Researcher: The target is the Leptospira protein annotated as polyketide cyclase/dehydrase and lipid transport.

Target sequence: MKRIQHEEITKASPTQLWKVYQDVSNWKTWDHEIEESFLKGEFKVGSKGMLKPKGGPKTWFRLMEVKDKELFSDLTNLPLCKLEFRHELIPTNSGTKFVHTVTFSGPLSFLFSRVIGNKIREELPGAMKNLAKLAEAA

Starting minibinder: GLYSLFFPPLSPRYRRLVRAFAERGMSPDDQRLFEALAQVVQVFDDPDLFEGYLRIVAGRLGRRAARFLRRLWREIRA

Co-folded model of the target and the binder:
């Protein structure tokens, strides 16, 4: 199992951040490596979505955890590897601390964590800073 | 969210070859898996890492599938 984690602090409230997360079709506005994304149905456990990265194929994910304004996670099945993104929101006196955790598990996790993980580690802080700015303007 | 975790598409020629191979001996679920695994082949430039990958493919989809992916890898890199 391989794991990447990054956290940021924002003056945005958990409610402001949650609104941005729920707006799946607009994730490309804060994560510039996304070409297209959407969620089918409501933002709840079991809902399926699509994410197409720039330069890559369409991928499909399912929401696995959803706790309103606190936490959500999504799971993508890569070939012989499960990729989980987990998003936690922790209220602070002046806003929110939010944490993204990326986990690779399964027989090919060693491969995907090497090939993809360095890029995630490099780009995740920037995407989260963009997310914070967007949420603060909401 | 999940972005950028994935590999460029195989060329149309290689996609057709992979599909034709998979259609001749795999269940529909295994065909989809094999096509995804074939696309991953493009990122390998370390032979030892690639051989580890092929051992996993052989265990899941058989030695014939692994041999096909080895040939594909060599052709892509040529």
């Amino acid at each position: 199992m391989k794991r990447i984690q990054h956290e940021e602090i924002t003056k945005a409230s958990p409610t402001q951040l949650w609104k941005v997360y729920q707006d799946v079709s607009n994730w490309k506005t804060w994560d510039h490596e996304i070409e297209e994304s959407f969620l089918k149905g409501e933002f709840k456990v079991g809902s399926k979505g699509m994410l197409k990265p720039k330069g890559g194929p369409k991928t499909w994910f399912r929401l696995m955890e959803v706790k309103d304004k606190e936490l959500f996670s999504d799971l993508t099945n890569l070939p012989l590897c499960k990729l989980e993104f987990r998003h936690e929101l922790i209220p602070t006196n002046s806003g929110t601390k939010f944490v993204h955790t990326v986990t690779f598990s399964g027989p090919l996790s060693f491969l995907f964590s090497r090939v993809i993980g360095n890029k995630i580690r490099e780009e995740l802080p920037g995407a989260m800073k963009n997310l914070a700015k967007l949420a603060e303007a909401a | 969210g999940l972005y950028s975790l994935f590999f460029p598409p195989l060329s149309p020629r290689y996609r057709r070859l992979v599909r034709a191979f998979a259609e001749r001996g795999m269940s529909p679920d295994d065909q989809r898996l094999f096509e995804a695994l074939a696309q991953v082949v493009q990122v390998f430039d370390d032979p030892d890492l690639f051989e580890g990958y092929l051992r996993i493919v052989a265990g899941r989809l058989g030695r014939r599938a692994a041999r096909f992916l080895r040939r594909l890898w060599r052709e892509i890199r040529a």

Modeller: Every structure and outcome here is predicted, and none comes from measurement.

Researcher: Does the binder change Leu5→Val tend to improve or spoil binding?

Modeller: It is predicted to do neither, so the starting design remains our baseline. Leu5, in the binder's N-terminal loop, only grazes target Pro53, and the shorter valine grazes Pro53 and Lys54. Elsewhere, binder Phe7 loses its packing against target Val115, and binder Ile56 against target Phe110, at no evident cost.

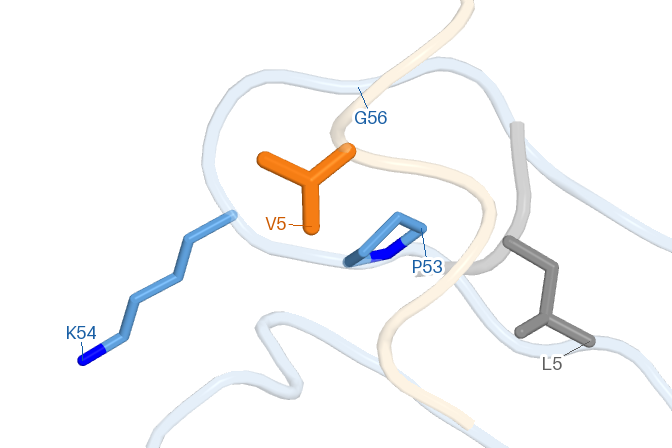
Leu5→Val with the old binder laid onto the new pose, the old side chain gray, the new one orange, and target Pro53, Lys54 and Gly56 blue. Here and below, any dashes link polar atoms that lie close in one sampled model; the discussion ignores those that don't recur across predictions.

Researcher: Were the binder to carry Leu2→Tyr and Ala36→Phe, how would it fare?

Modeller: Likely on par with the baseline, which stays. Leu2 in the binder's loop rests against target Phe85, and Ala36 in its second helix against target Pro79. The variant has no reliable pose, so where the new rings go is unclear.

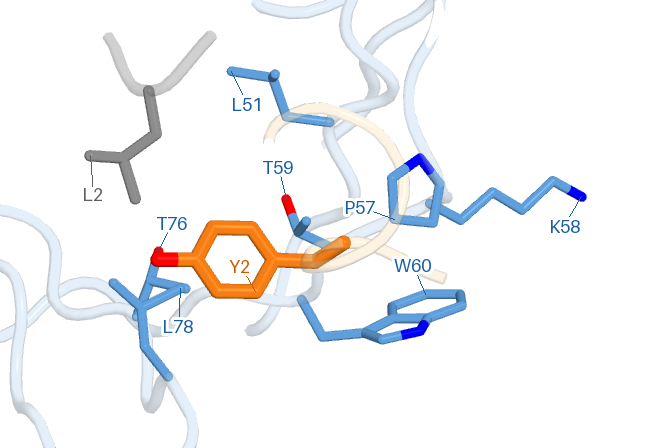
Leu2→Tyr laid onto the earlier pose, with target Leu51, Pro57, Thr59, Trp60 and Leu78.

Researcher: Does Leu2→Tyr alone reduce binding?

Modeller: No, predicted binding holds, and the baseline is unchanged. The tyrosine again cannot be placed with confidence, but the tie suggests that leucine's particular fit against target Phe85 is dispensable.

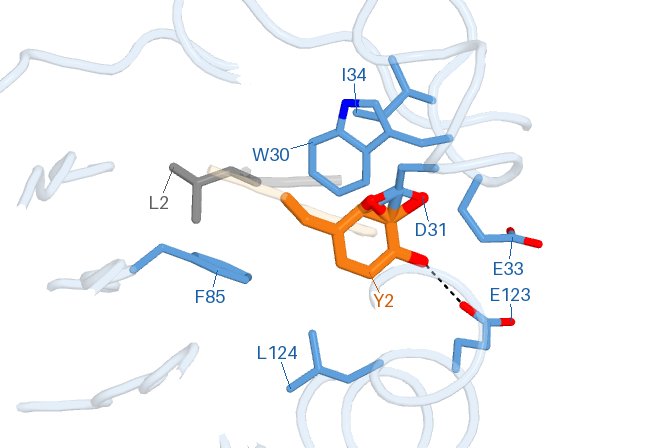
Leu2→Tyr, with target Trp30, Asp31, Phe85 and Leu124.

Researcher: Do Gly1→Tyr and Ile56→Tyr together tend to improve or spoil binding?

Modeller: They are predicted to spoil it, and both are dropped. Binder Gly1 only brushes target Leu51, Asp74 and Phe85, whereas Ile56, in the binder's third helix, nestles against target Pro107, Leu108 and Phe110. Tyrosine may be too bulky for that nonpolar patch, but the pose is uncertain and either change could be responsible.

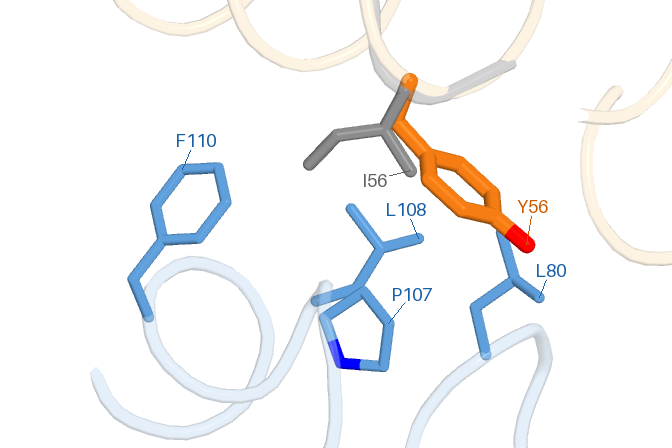
Ile56→Tyr laid onto the earlier pose, with target Leu80, Pro107, Leu108 and Phe110.

Researcher: How would a variant with Leu5→Trp fare against the baseline?

Modeller: Likely about the same, so leucine stays. In place of a glancing contact with target Pro53, the indole lies against target Lys119, whose long aliphatic stem can support a ring. The pose shifts and binder Leu37 reaches target Leu80, without any net advantage.

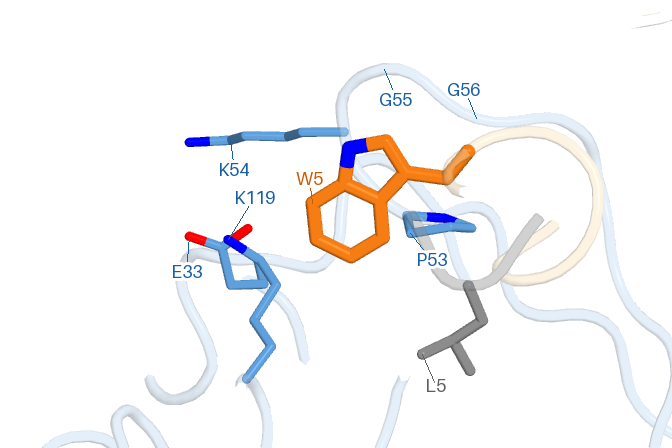
Leu5→Trp with the old binder laid onto the new pose, showing target Pro53, Lys54 and Lys119.

Researcher: Does Leu33→His with Leu49→Phe reduce binding?

Modeller: Yes, predicted binding falls, and neither is kept. Leu33, in the binder's second helix, covers target Pro79 and Leu80, while Leu49 in its third helix meets target Phe110. Polar histidine may suit that greasy loop poorly, or phenylalanine may crowd its neighbours. The variant's pose is unresolved, and the two effects cannot be separated.

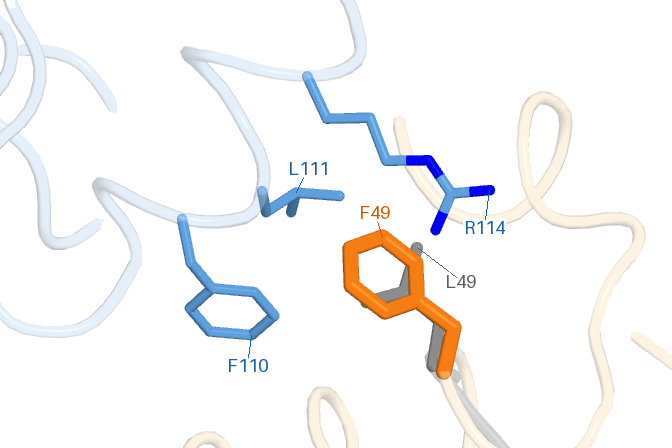
Leu49→Phe, with target Phe110, Leu111 and Arg114.

Researcher: Does Leu2→His tend to help or harm binding?

Modeller: Neither, by the prediction, so the baseline stands. Histidine keeps leucine's contact with target Phe85, and also lies against target Asp31 and hydrogen-bonds to it. Binder Tyr3 gains contact with target Phe85 as binder Phe7 leaves target Val115. A new hydrogen bond need not pay, since its partners must give up bonds to water.

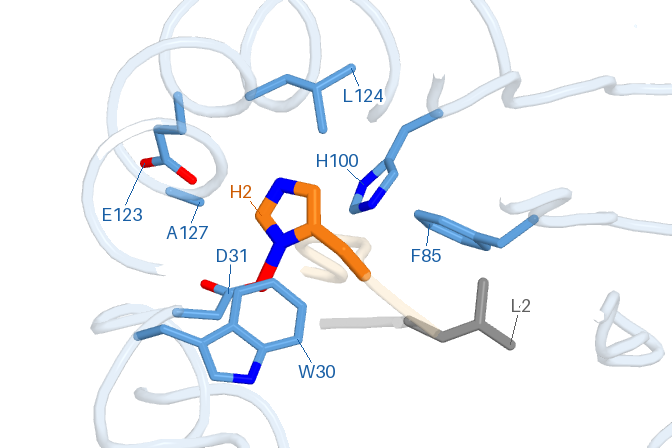
Leu2→His, with target Trp30, Asp31, Phe85 and His100.

Researcher: Were the binder to carry Phe6→Gln and Ala36→Leu, how would it compare?

Modeller: Likely worse than the baseline, so both are set aside. Phe6 in the binder's loop skims target Ile116, and binder Ala36 sits on target Pro79. Glutamine brings a polar amide near a nonpolar surface and leucine adds bulk, but with no dependable pose the contacts cannot explain the decline.

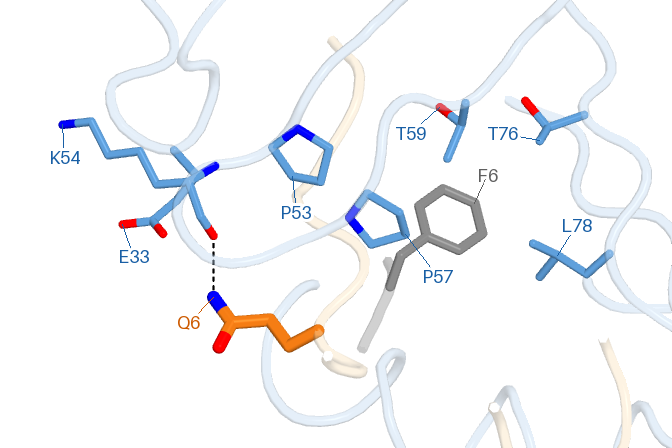
Phe6→Gln, with target Pro53, Pro57, Thr59 and Leu78.

Researcher: Does Leu5→Met with Gln39→Val reduce binding?

Modeller: No, modelled binding holds, and the baseline stays. Flexible methionine settles against target Ile116, whereas leucine only grazes target Pro53. Gln39, in the binder's second helix, has a marginal contact with target Pro57, and valine finds no lasting partner, so that position looks peripheral.

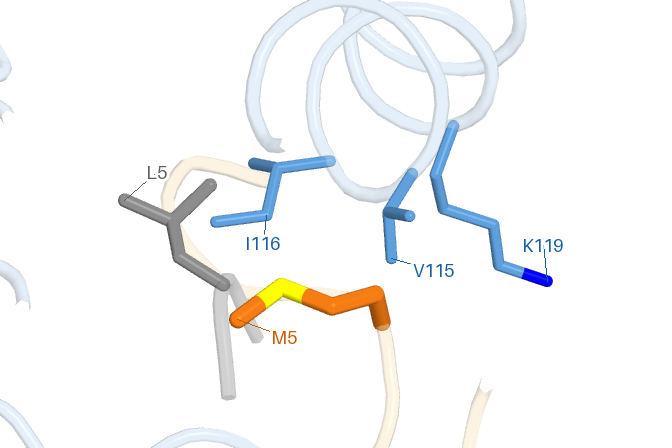
Leu5→Met with the old binder laid onto the new pose, showing target Val115, Ile116 and Lys119.

Researcher: Does Leu2→Phe tend to improve or spoil binding?

Modeller: It is expected to do neither and is not adopted. The ring retains the contact with target Phe85 and extends to target Ile120. Extra nonpolar contact from this position apparently adds little.

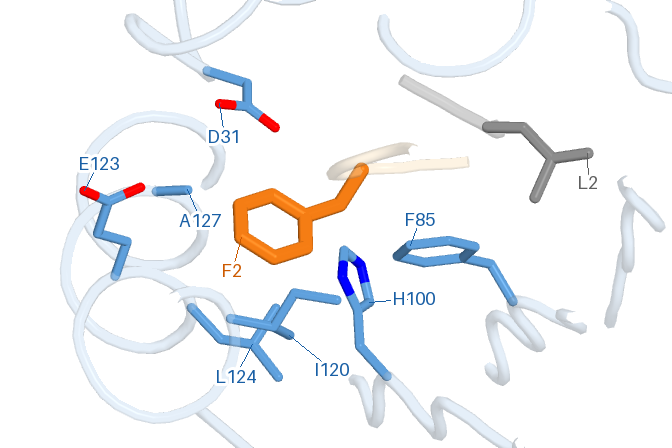
Leu2→Phe with the old binder laid onto the new pose, showing target Phe85, Ile120 and Leu124.

Researcher: How would the binder fare with Ala36→Leu alone?

Modeller: Likely level with the baseline, so alanine stays against target Pro79. Leucine's placement is uncertain, but the bulk seems tolerated. That points to Phe6→Gln, alone or in combination, as the source of the earlier pair's decline.

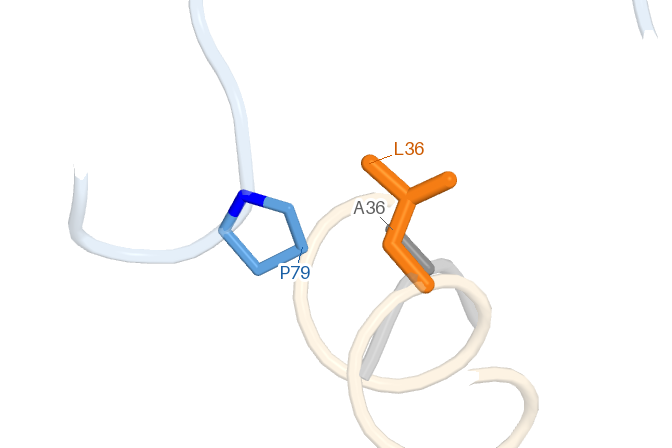
Ala36→Leu, with target Pro79.

Researcher: Does Leu2→Val with Gln39→Arg reduce binding?

Modeller: No, computed binding is about the same, and neither is carried forward. The pose is too uncertain to say whether valine still reaches target Phe85, or whether arginine goes beyond glutamine's light touch on target Pro57. Both binder positions again look permissive.

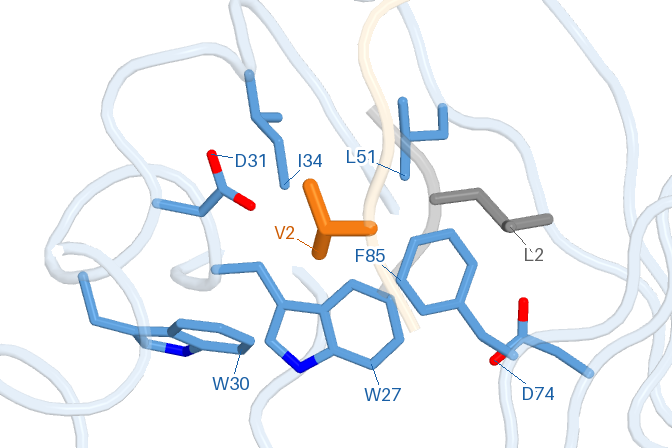
Leu2→Val, with target Trp30, Asp31, Leu51 and Phe85.

Researcher: Do Leu2→Asp and Ile56→Val tend to improve or spoil binding?

Modeller: They are predicted to improve it, and this variant becomes the baseline. Binder Asp2 gives up target Phe85 and lightly touches target Asn77. Binder Val56 keeps target Pro107 and Leu108 but no longer reaches Phe110. Lost packing does not explain a gain. Perhaps a charged residue favors a different placement of the N-terminal loop, or the smaller valine seats its helix more easily, but neither change is isolated.

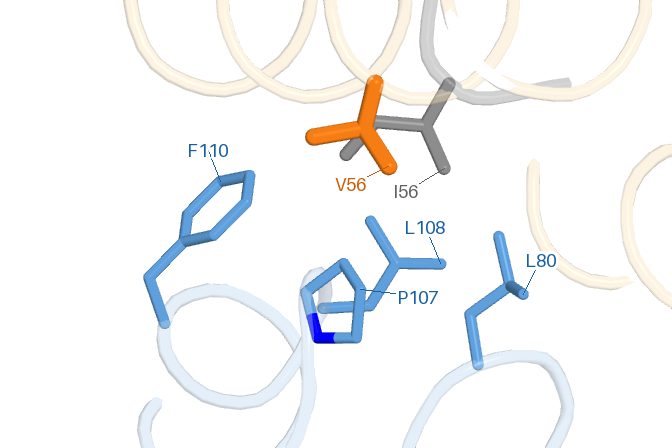
Ile56→Val, with target Leu80, Pro107, Leu108 and Phe110.

Researcher: Were this baseline to take on Leu5→Phe and Leu33→Arg, how would it fare?

Modeller: Likely far worse, so both leucines stay. Binder Leu5 now lies against target Pro79, and binder Leu33 still covers target Pro79 and Leu80, so both changes bear on the same nonpolar loop. Burying arginine's charge there would plausibly be costly, although the variant has no trustworthy pose and phenylalanine may contribute.

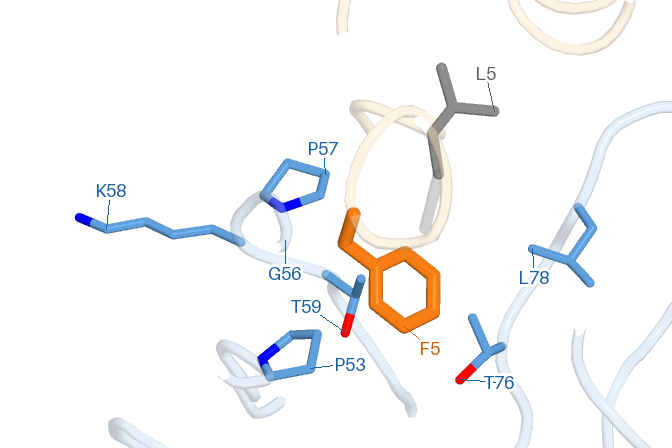
Leu5→Phe laid onto the earlier pose, with target Pro53, Pro57, Thr59 and Leu78.

Researcher: Does Phe6→Pro with Asp46→Glu reduce binding?

Modeller: No, it greatly increases predicted binding, and both join the baseline. Binder Phe6 by now contacts target Thr59, Leu78, Leu83 and Ile116. Proline keeps only Ile116, while binder Leu5 gains target Phe112. Asp46, in the loop before the binder's third helix, forms a salt bridge with target Arg114, but glutamate has no stable partner in this variant. These contacts hardly account for so large a gain. Proline may stiffen the N-terminal loop in a useful shape, though the credit belongs to the pair.

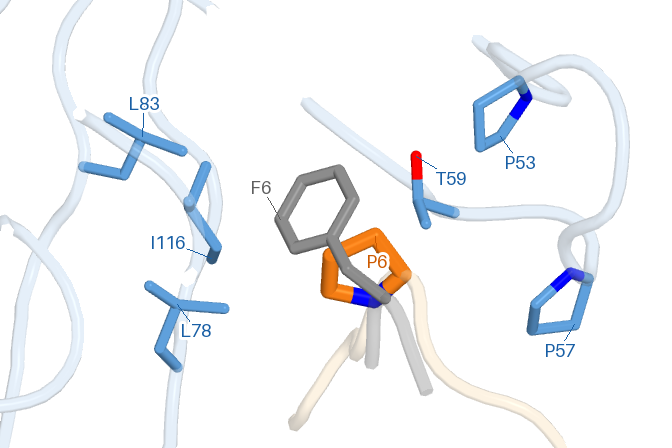
Phe6→Pro, with target Thr59, Leu78, Leu83 and Ile116.

Researcher: Does Phe44→Ile tend to help or harm binding?

Modeller: It is predicted to help, and the baseline takes it on. This residue sits in the loop after the binder's second helix, and both side chains lean on target Leu111. Since the partner is unchanged, the inference is that a compact, branched side chain fits this helical surface better than a broad ring.

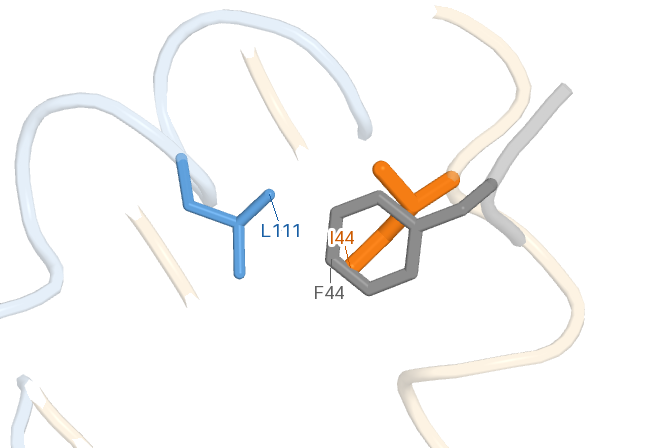
Phe44→Ile, with target Leu111.

Researcher: How would a variant with Leu5→Phe and Val43→Glu compare?

Modeller: Likely worse than the baseline, so neither is kept. Binder Phe5 holds on to target Pro79 but loses leucine's contact with Phe112. Val43, in the binder's second helix, fits against target Val115, which glutamate scarcely reaches. Binder Tyr3 also comes away from target Asn77. Both changes thin the nonpolar packing, and a carboxylate is a poor partner for valine, so either could matter.

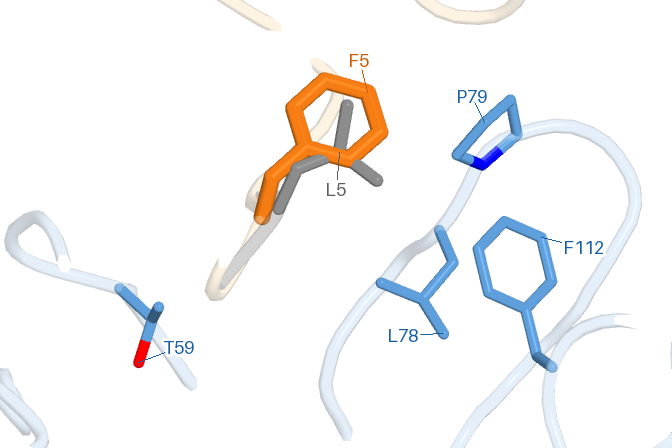
Leu5→Phe, with target Thr59, Leu78, Pro79 and Phe112.

Researcher: Does Leu33→Tyr with Ala36→Leu reduce binding?

Modeller: Yes, predicted binding drops sharply, and the baseline stands. Tyrosine still covers target Pro79 and Leu80, even adding a hydrogen bond to the Leu80 backbone. Yet binder Leu36 only skims target Pro79, where alanine sits snugly, and binder Leu37 loses target Leu80. The larger side chains may prop the helix away from the target loop. Ala36→Leu alone is neutral on the starting design, which casts suspicion on tyrosine or the combined bulk.

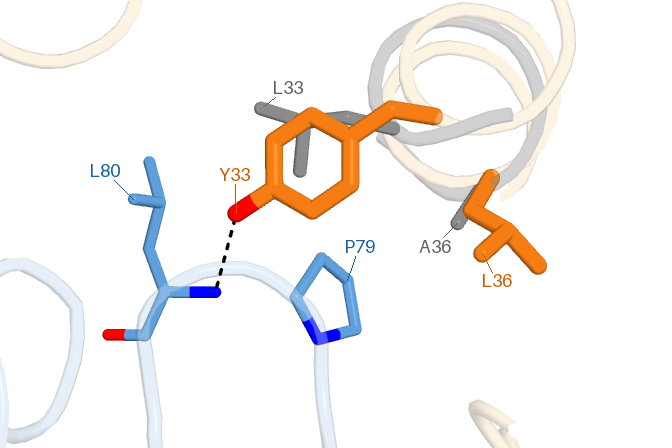
Leu33→Tyr and Ala36→Leu, with target Pro79 and Leu80.

Researcher: Do Ser4→Ile and Arg60→Val tend to improve or spoil binding?

Modeller: They are predicted to spoil it badly, and both are dropped. Ser4, in the binder's loop, rests on target Thr59, hydrogen-bonds to the backbone of target Trp60, and pairs its own backbone with that of target Asn77. Isoleucine lies against target Lys58, Thr59 and Trp60 but loses those bonds, and binder Tyr3 slips off Asn77. In the binder's third helix, valine preserves arginine's contact with target Leu80. The lost hydrogen bonds seem the likelier cause, though the changes are not separated.

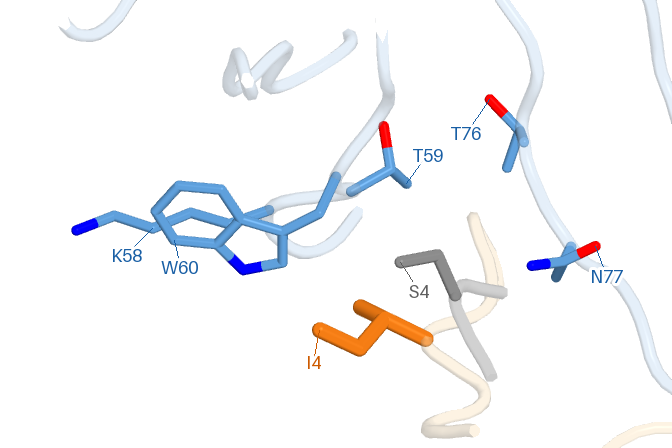
Ser4→Ile, with target Lys58, Thr59, Trp60 and Asn77.

Researcher: Which design comes out best overall?

Modeller: The one carrying Leu2→Asp, Phe6→Pro, Phe44→Ile, Asp46→Glu and Ile56→Val. It is predicted to bind far better than the start, and its interface is modelled with confidence.

Final sequence: GDYSLPFPPLSPRYRRLVRAFAERGMSPDDQRLFEALAQVVQVIDEPDLFEGYLRVVAGRLGRRAARFLRRLWREIRA

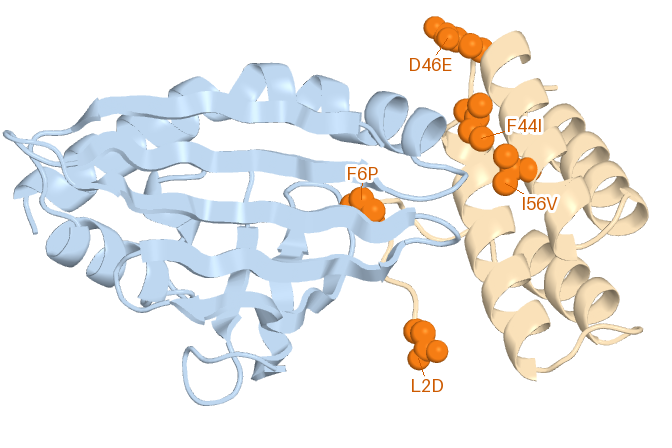
The whole final complex, with the target pale blue, the binder pale orange, and side chains that differ from the start as orange spheres.

Researcher: What does this target want from a binder?

Modeller: The predictions favor close nonpolar packing on two regions, with a hydrogen-bonded loop alongside. The first region is target Pro79 and Leu80, covered by binder Leu33, Ala36 and Leu37 and flanked by Tyr3, Leu5 and Arg60. Leucine looks the safest choice at position 33, since variants with histidine, arginine or tyrosine all fare worse, though each carries a second change.

The second region runs from target Leu108 to Ile116. Binder Pro6, Phe7, Val40 and Val43 cover target Phe112, Val115 and Ile116, while binder Ile44, Leu49, Tyr53 and Val56 cover target Leu108, Phe110 and Leu111. Compact side chains are favored at binder position 44 and, less certainly, at 6 and 56. Binder Glu46 forms a salt bridge with target Arg114 in the final model, though not in every variant carrying it.

In the binder's N-terminal loop, the predictions favor a small polar Ser4 bonded to the backbones of target Trp60 and Asn77, with binder Asp2 adding a backbone hydrogen bond to Asn77. Binder positions 2 and 39 tolerate varied chemistry on the starting design. On the evidence of paired changes, the predictions disfavor charge or rings at 33, charge at 43, glutamine at 6, a large ring at 56, phenylalanine at 5 once the loop lies on target Pro79, and trading Ser4's hydrogen bonds for nonpolar bulk.